Student: Which surface of the target, the endoribonuclease HigB from Victivallis, does this nanobody cover?

The target sequence: MIESFKQKELEKFFLTGKGKIPQPVHRKRVEKILDLLDAATVPENMNFPGSGFHKLQPPTADRYAVSVSGNWRICFIFRNGNADQVEYIDYH

The starting nanobody: EVQLVESGGGLVQPGGSLRLSCAASGRTDGRNPMGWYRQAPGKGRELVAGIFPVFGDTGYADSVKGRFTISRDNAKNTLYLQMNSLRPEDTAVYYCAFERYDYSGGYYGNYIYWGQGTLVTVSS

Co-folded model of the target and the binder:
């Protein structure tokens, strides 16, 4: 279950479907990824085809990233069956 | 490697239509994200439409939603952009883009491969 977001517009988008996200082309894909994350019980549930799922450094932070498209990622902390500090960001 | 060849650009009057094609060849598996970007003179490259086969979704920039339709013919490995109700503001070079998770320069990452572009001019 997603317990927190780093970004208020991303939270609004997840809860209502109406928040702005930086790349409108990604709306449906971001929705699908967040739905998977909310249903996830272990971080490995986010290792879908083409996701680029990986753990970020340092490993003790339990931070993970998946690719949306281009340089855009969804990053999150995953602990005790919950996702925290979810953010949608552009990696340059 | 992946090669992308765009075609179908041209000169069209406002309100007209064009269909862009992008033939993809090389290492493709039909699950890679693809899209259309455009770049007007003196401006940055803008993502206008995307197709994401893993979840089967498509998306559009607000400026083109309802007017443009992205589609893919998997048998021909060809991406299309149907552009209707064209406006002078749609004048740009249109680029096909293909995404793949690859190893390059010592790093794994999601890389974008580009075509050479096709010019669309919307003018009276």
């Amino acid at each position: 279950m997603i317990e927190s977001f780093k970004q208020k517009e991303l939270e609004k988008f997840f809860l209502t479907g109406k928040g702005k996200i930086p790349q409108p082309v990604h709306r449906k894909r971001v929705e699908k990824i967040l739905d998977l994350l909310d249903a996830a019980t272990v971080p490995e549930n986010m290792n879908f085809p083409g996701s680029g799922f990986h753990k970020l450094q340092p490993p003790t932070a339990d931070r993970y990233a998946v690719s949306v498209s281009g340089n855009w990622r969804i990053c999150f902390i995953f602990r005790n069956g919950n996702a925290d500090q979810v953010e949608y960001i552009d990696y340059h | 490697e992946v090669q992308l060849v765009e075609s179908g650009g041209g000169l069209v009057q406002p309100g007209g239509s064009l269909r862009l094609s992008c033939a993809a060849s090389g290492r493709t598996d039909g699950r890679n994200p693809m899209g259309w970007y455009r770049q007007a003179p003196g401006k940055g490259r803008e993502l206008v439409a995307g197709i994401f086969p893993v979840f089967g979704d498509t998306g559009y920039a607000d400026s083109v939603k309802g007017r443009f339709t992205i589609s893919r013919d998997n048998a021909k490995n060809t991406l299309y952009l149907q552009m209707n109700s064209l406006r002078p503001e749609d004048t740009a070079v249109y680029y096909c883009a293909f995404e793949r998770y690859d190893y390059s320069g010592g790093y794994y990452g999601n890389y974008i491969y580009w075509g050479q572009g096709t010019l669309v001019t919307v003018s009276s």

Tutor: It covers a helix with several basic residues and the neighbouring loops and strand. Binder CDR2 lies against target V25, H26, K28, R29, K32, F48 and P49, while CDR3 reaches target G52, S69 and G70. Numbering runs sequentially along each chain. Every structure and outcome here is a prediction, with no binding measurements behind it.

Student: Mutations always refer to the binder, and each design builds on the running best. What does F52→L/D57→E/I112→M do?

Tutor: Predicted binding is greatly reduced, and no reliable pose emerges. F52 normally rests against target V25, H26, R29 and S69, D57 against target K28 and R29, and I112 against target G70. Leucine lacks the broad ring, but three simultaneous changes leave the cause open.

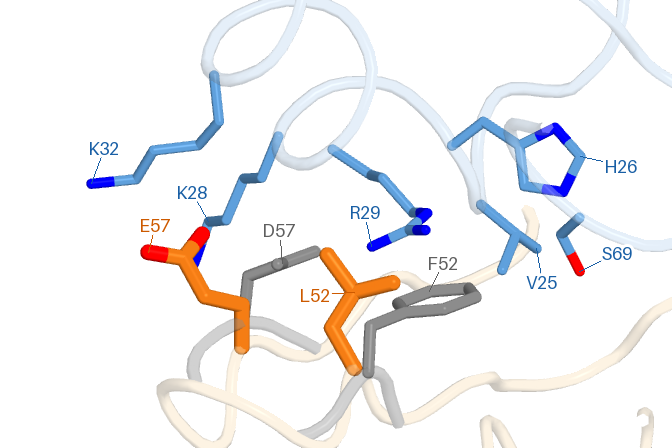
F52→L/D57→E overlaid on the earlier pose near target V25, H26, K28 and R29, with old side chains gray, new ones orange and target residues blue. In every panel, a dashed line is a polar contact in that particular model; a bond that most other predictions lack is treated as absent in the text.

Student: And Y101→D, in CDR3?

Tutor: Predicted binding is essentially unchanged. The tyrosine packs against target G52, whereas aspartate only grazes target G50 and G52. Binder Y103 and Y108 move onto that loop, perhaps compensating. The starting design stays.

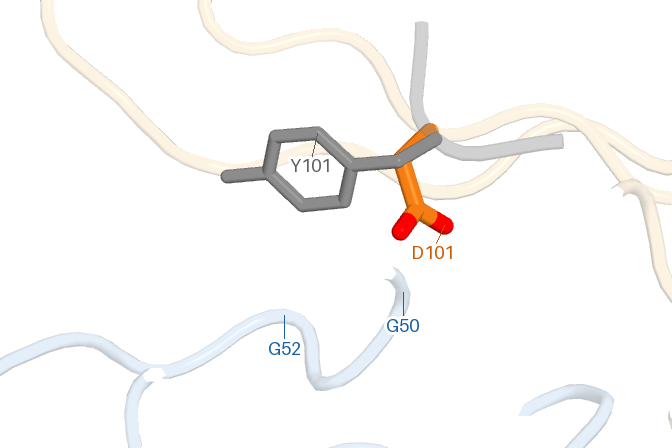
Y101→D beside target G50 and G52.

Student: What about F55→H/T58→D/N110→H?

Tutor: It badly underperforms in silico, with no dependable placement. Histidine is smaller and more polar than F55, which lies against target K32 and F48. T58 only brushes target K28, and N110 hydrogen-bonds to the target's G70 backbone. Any of the three could be responsible.

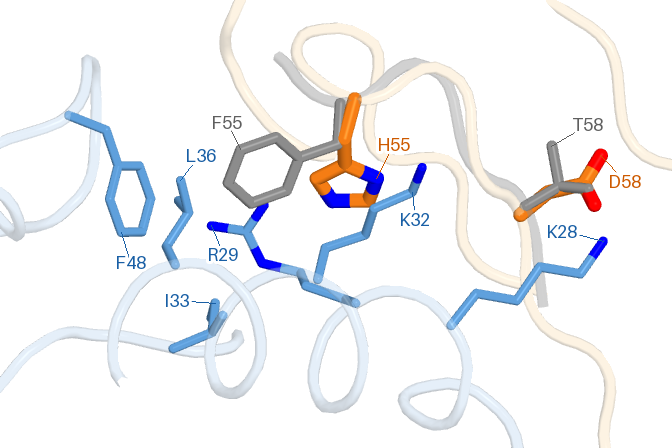
F55→H/T58→D overlaid on the earlier pose near target K28, K32 and F48.

Student: How does F55→Y/D57→E/N110→D fare?

Tutor: Predicted affinity is far lower, and the pose is uncertain. Tyrosine adds a hydroxyl where F55 meets target F48, and aspartate lacks the amide hydrogens that N110 probably offers the target's G70 backbone. Neither effect can be separated from the longer acid at 57.

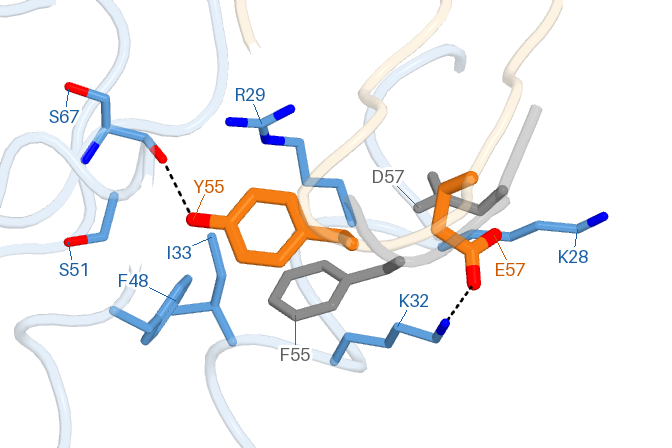
F55→Y/D57→E near target K28, R29, K32 and F48.

Student: And I112→P by itself?

Tutor: That is predicted to be deleterious, leaving no trustworthy pose. I112 leans on target G70. Proline restricts the backbone and removes its amide hydrogen, so it may distort the base of CDR3.

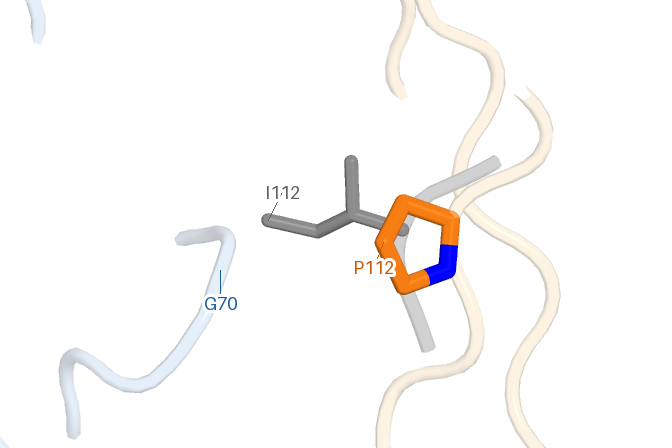
I112→P beside target G70.

Student: What happens with G50→Y/F55→Y/D57→E?

Tutor: The design is predicted to bind much more weakly, and its position is unresolved. Binder G50 just skims target V25, so a ring there may not fit. The other two mutations also alter the CDR2 contacts with the target helix.

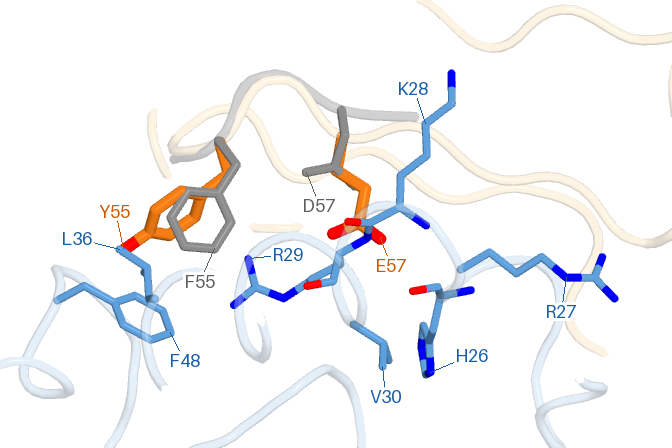
F55→Y/D57→E overlaid on the earlier pose near target K28, R29, L36 and F48.

Student: And P53→L/F55→I/D57→E?

Tutor: Predicted binding is sharply reduced, with no settled pose. Binder P53 has no lasting target contact but may shape CDR2, while isoleucine replaces the flat ring against target K32 and F48. Their effects are entangled with that of E57.

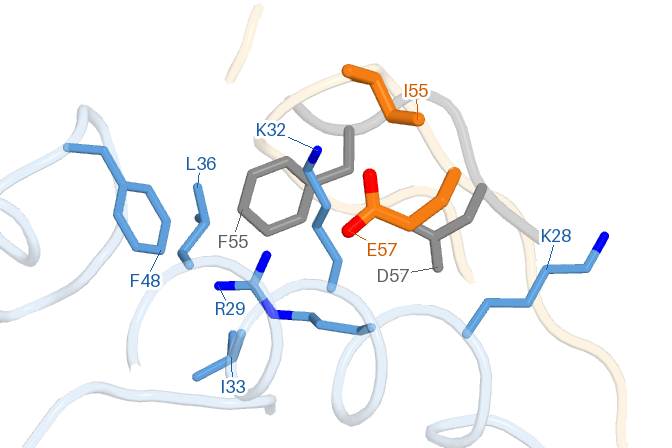
F55→I/D57→E near target K28, R29, K32 and F48.

Student: What does D57→E/G105→A/Y108→R give?

Tutor: Predicted binding is improved, and this becomes the running best. E57 gives up aspartate's hydrogen bond to the target's R29 backbone but spans target K28, R29 and K32, a natural setting for a longer acid. Position 108, previously without steady contact, hydrogen-bonds through its backbone to target R73, while 105 still makes none. No single mutation earns the credit, but E57 is evidently tolerated, casting suspicion on its earlier companions.

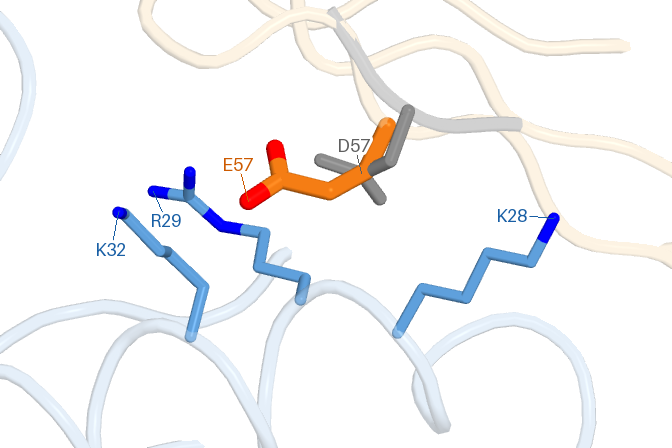
D57→E beside target K28, R29 and K32.

Student: From there, what about N110→Q?

Tutor: Predicted affinity is lower. In the running best, N110 hydrogen-bonds to target S67, whereas glutamine bonds to the target's G70 backbone. Binder E99 loses its hydrogen bond to target S69, and binder Y103 its bond to the target's G52 backbone. The extra length may unsettle this particular arrangement of CDR3.

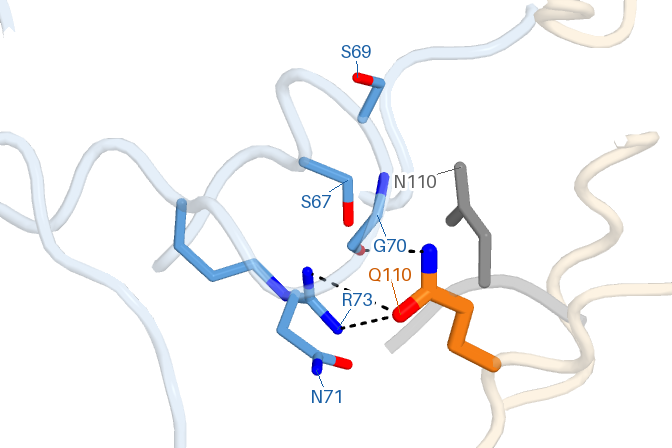
N110→Q near target S67, S69, G70 and R73.

Student: And R31→V/V54→A/R108→F?

Tutor: The combination is predicted to be neutral, so it is not kept. In CDR1, V31 packs against target P49, which arginine only grazes, and A54 retains valine's contact there. F108 loses the backbone bond to target R73. Gains and losses may cancel.

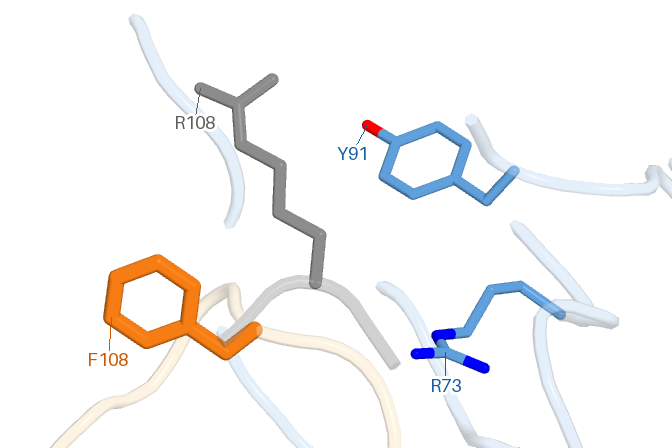
R108→F near target R73 and Y91.

Student: How does R31→K/E99→D/Y107→F do?

Tutor: Predicted binding is much reduced, and no pose is convincing. R31 and Y107 have little or no target contact, but E99 hydrogen-bonds to target S69 and the G70 backbone. Aspartate may be too short to reach, though it is not tested alone.

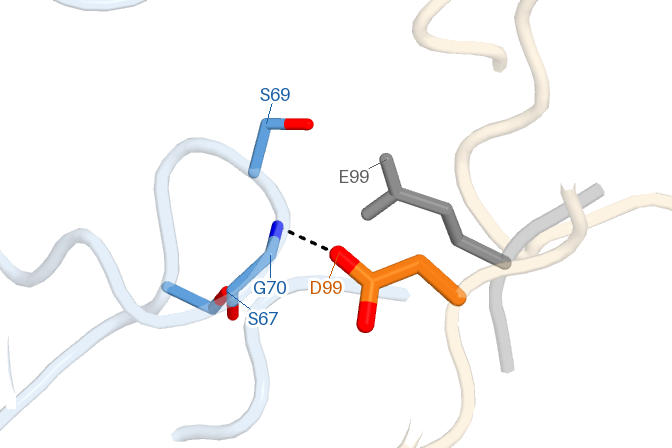
E99→D near target S67, S69 and G70.

Student: What about F52→Q/F55→D/E99→N?

Tutor: This is predicted to be strongly deleterious, with the pose in doubt. Polar groups replace the rings that cover target R29 and S69 from position 52 and target K32, L36 and F48 from position 55. Position 99 also becomes shorter and neutral, so several anchors change together.

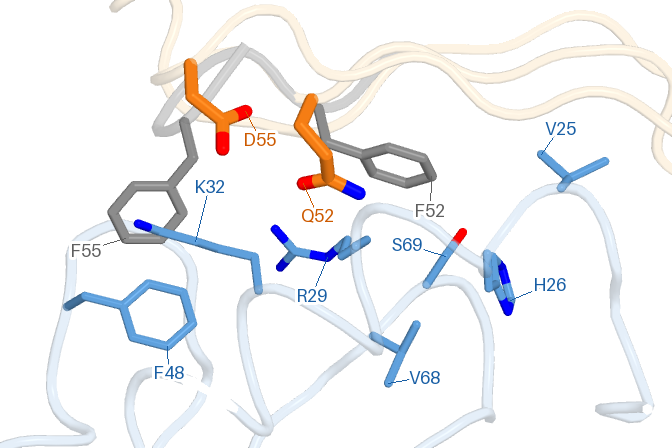
F52→Q/F55→D overlaid on the earlier pose near target R29, K32, F48 and S69.

Student: And G59→A/E99→W/Y107→E?

Tutor: It underperforms heavily in silico and finds no reliable placement. Tryptophan is bulky and cannot accept hydrogen bonds as E99 does near target S69 and G70. That is a plausible cause, though A59 also adds bulk near target V25, and E107 adds charge.

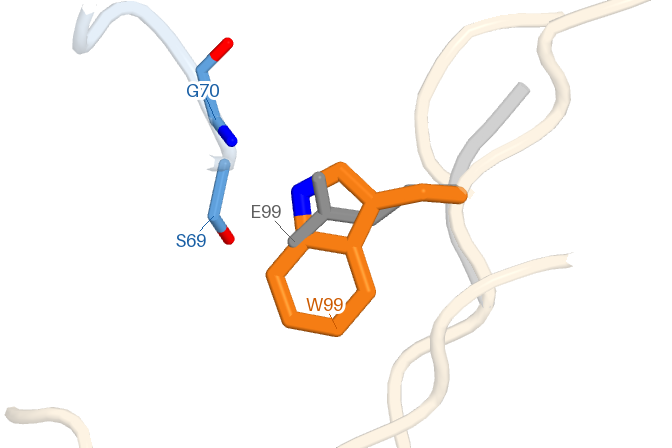
E99→W overlaid on the earlier pose near target S69 and G70.

Student: What does V54→A do alone?

Tutor: The design is predicted to bind more weakly. Both residues touch target P49, so the contacts alone do not explain it. Alanine presumably buries less of the proline ring, a cost that the accompanying mutations may have offset earlier.

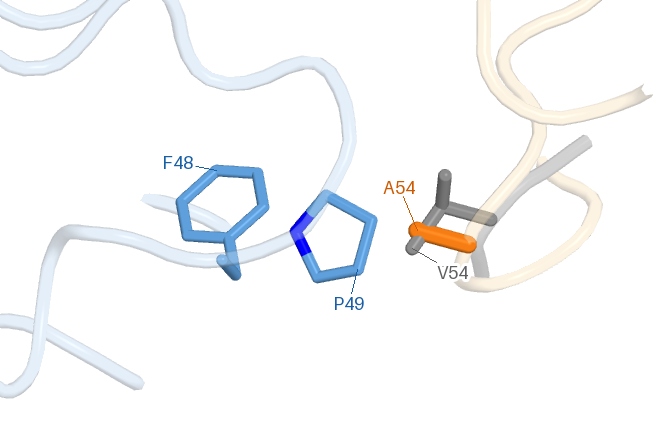
V54→A beside target F48 and P49.

Student: And E57→D/R108→L/N110→Y?

Tutor: Predicted affinity is much lower. D57 regains the bond to the target's R29 backbone, and L108 trades target R73 for G52 and H54. Y110 packs against target G70 and N71 instead of bonding to S67. Meanwhile, binder F55 loses target L36, and binder Y101 loses target G52. The new contacts apparently fail to repay the losses.

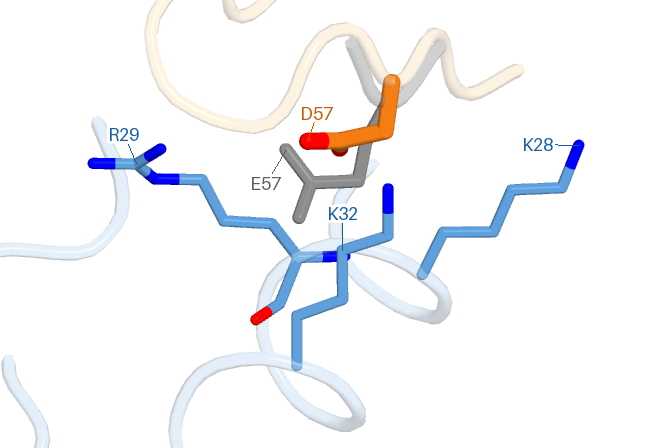
E57→D beside target K28, R29 and K32.

Student: What comes of R31→V/R108→F/N110→Q?

Tutor: It outperforms the running best in silico and replaces it. V31 packs against target P49, and F108 leaves target R73 to lie against G52 and H54. Q110 exchanges target S67 for hydrogen bonds to the G70 backbone and R73, although binder E99 loses its bond to target S69. Since N110→Q alone is predicted to be deleterious, context matters. Perhaps removing the positive charge at 108 lets glutamine approach target R73.

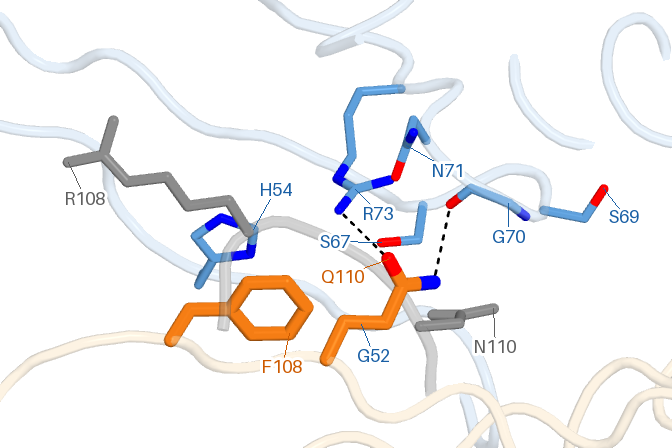
N110→Q/R108→F near target G52, H54, G70 and R73.

Student: And G56→D, in CDR2?

Tutor: It is predicted to be beneficial and joins the running best. Neither residue touches the target steadily, so the effect seems indirect, perhaps through loop shape or attraction to the basic helix. Binder P33 gains target S69, and F52 gains target V25 and H26. E57 loses target R29 and K32, and Y103 loses its packing against target G52.

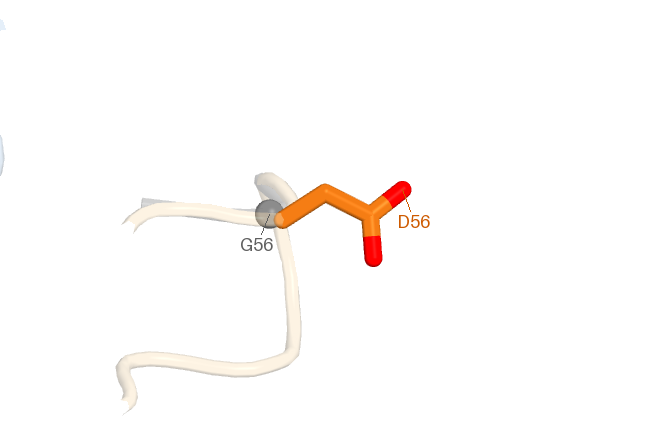
G56→D, with no target residue close enough to be drawn.

Student: What about F52→L on its own?

Tutor: Predicted binding is drastically reduced, with no credible pose left. The ring spans target V25, H26 and R29, and a smaller, branched side chain apparently cannot cover that surface. Here the loss can be assigned to position 52.

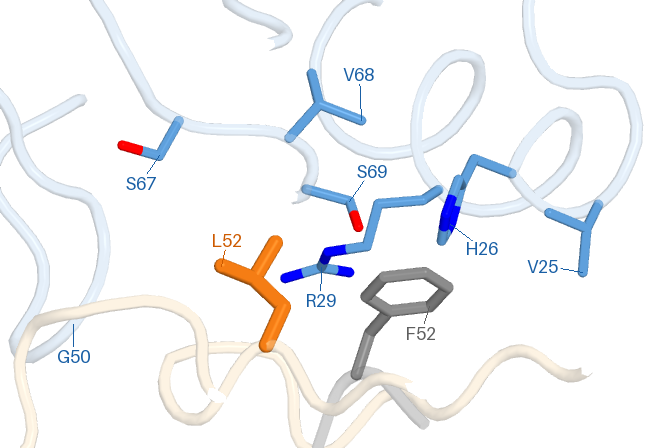
F52→L near target V25, H26 and R29.

Student: And F52→K/G59→V/Y101→S?

Tutor: Predicted affinity is far lower, and the placement is unreliable. Lysine removes the ring and brings positive charge near target R29, while V59 may crowd target V25. Serine is probably too small to replace Y101, which now hydrogen-bonds to the target's G50 backbone and packs against G50, G52 and S67. Their shares are unknown.

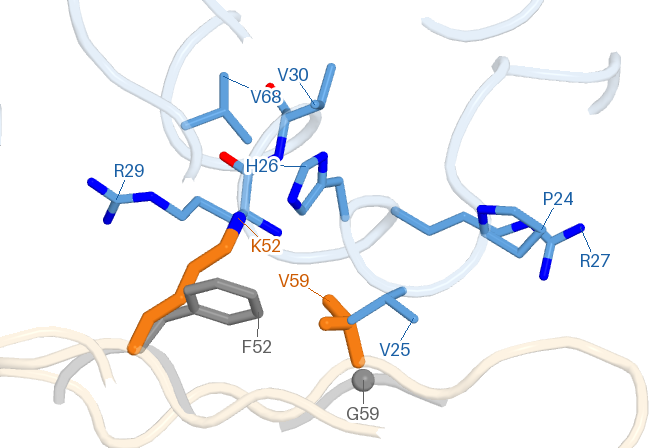
F52→K/G59→V overlaid on the earlier pose near target V25, H26 and R29.

Student: Which design is best overall?

Tutor: The one carrying R31→V/G56→D/D57→E/G105→A/Y108→F/N110→Q relative to the start. It is predicted to bind far more tightly, with a confidently modelled interface.

Its sequence: EVQLVESGGGLVQPGGSLRLSCAASGRTDGVNPMGWYRQAPGKGRELVAGIFPVFDETGYADSVKGRFTISRDNAKNTLYLQMNSLRPEDTAVYYCAFERYDYSAGYFGQYIYWGQGTLVTVSS

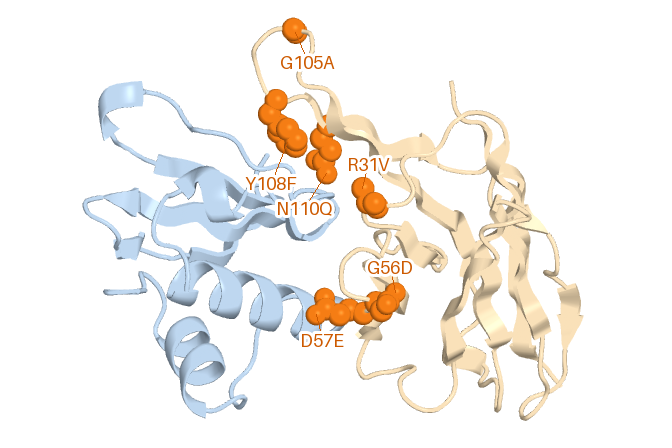
The final complex, with the target pale blue, the binder pale orange and side chains that differ from the start as orange spheres.

Student: So what does this target want from a binder?

Tutor: The predictions favor phenylalanine at binder 52, against target V25, H26 and R29, and valine over alanine at 54, against target P49. They also favor keeping F55 against target K32, L36 and F48, and E99 at target S69 and G70, although those two are only changed in combinations. Acids at 56 and 57 appear to suit the basic helix.

Binder V31 on target P49, F108 on target G52 and H54, and Q110 bonding to target G70 and R73 are favored as a set. Binder Y101 and Y103 line the target loop from G50 to F53, and framework L47 and D62 meet the start of the helix.

The predictions argue against removing the ring at 52, shrinking 54, placing proline at 112 or introducing Q110 alone. More tentatively, they disfavor replacing F55 or E99 and adding bulk at binder G50 or G59.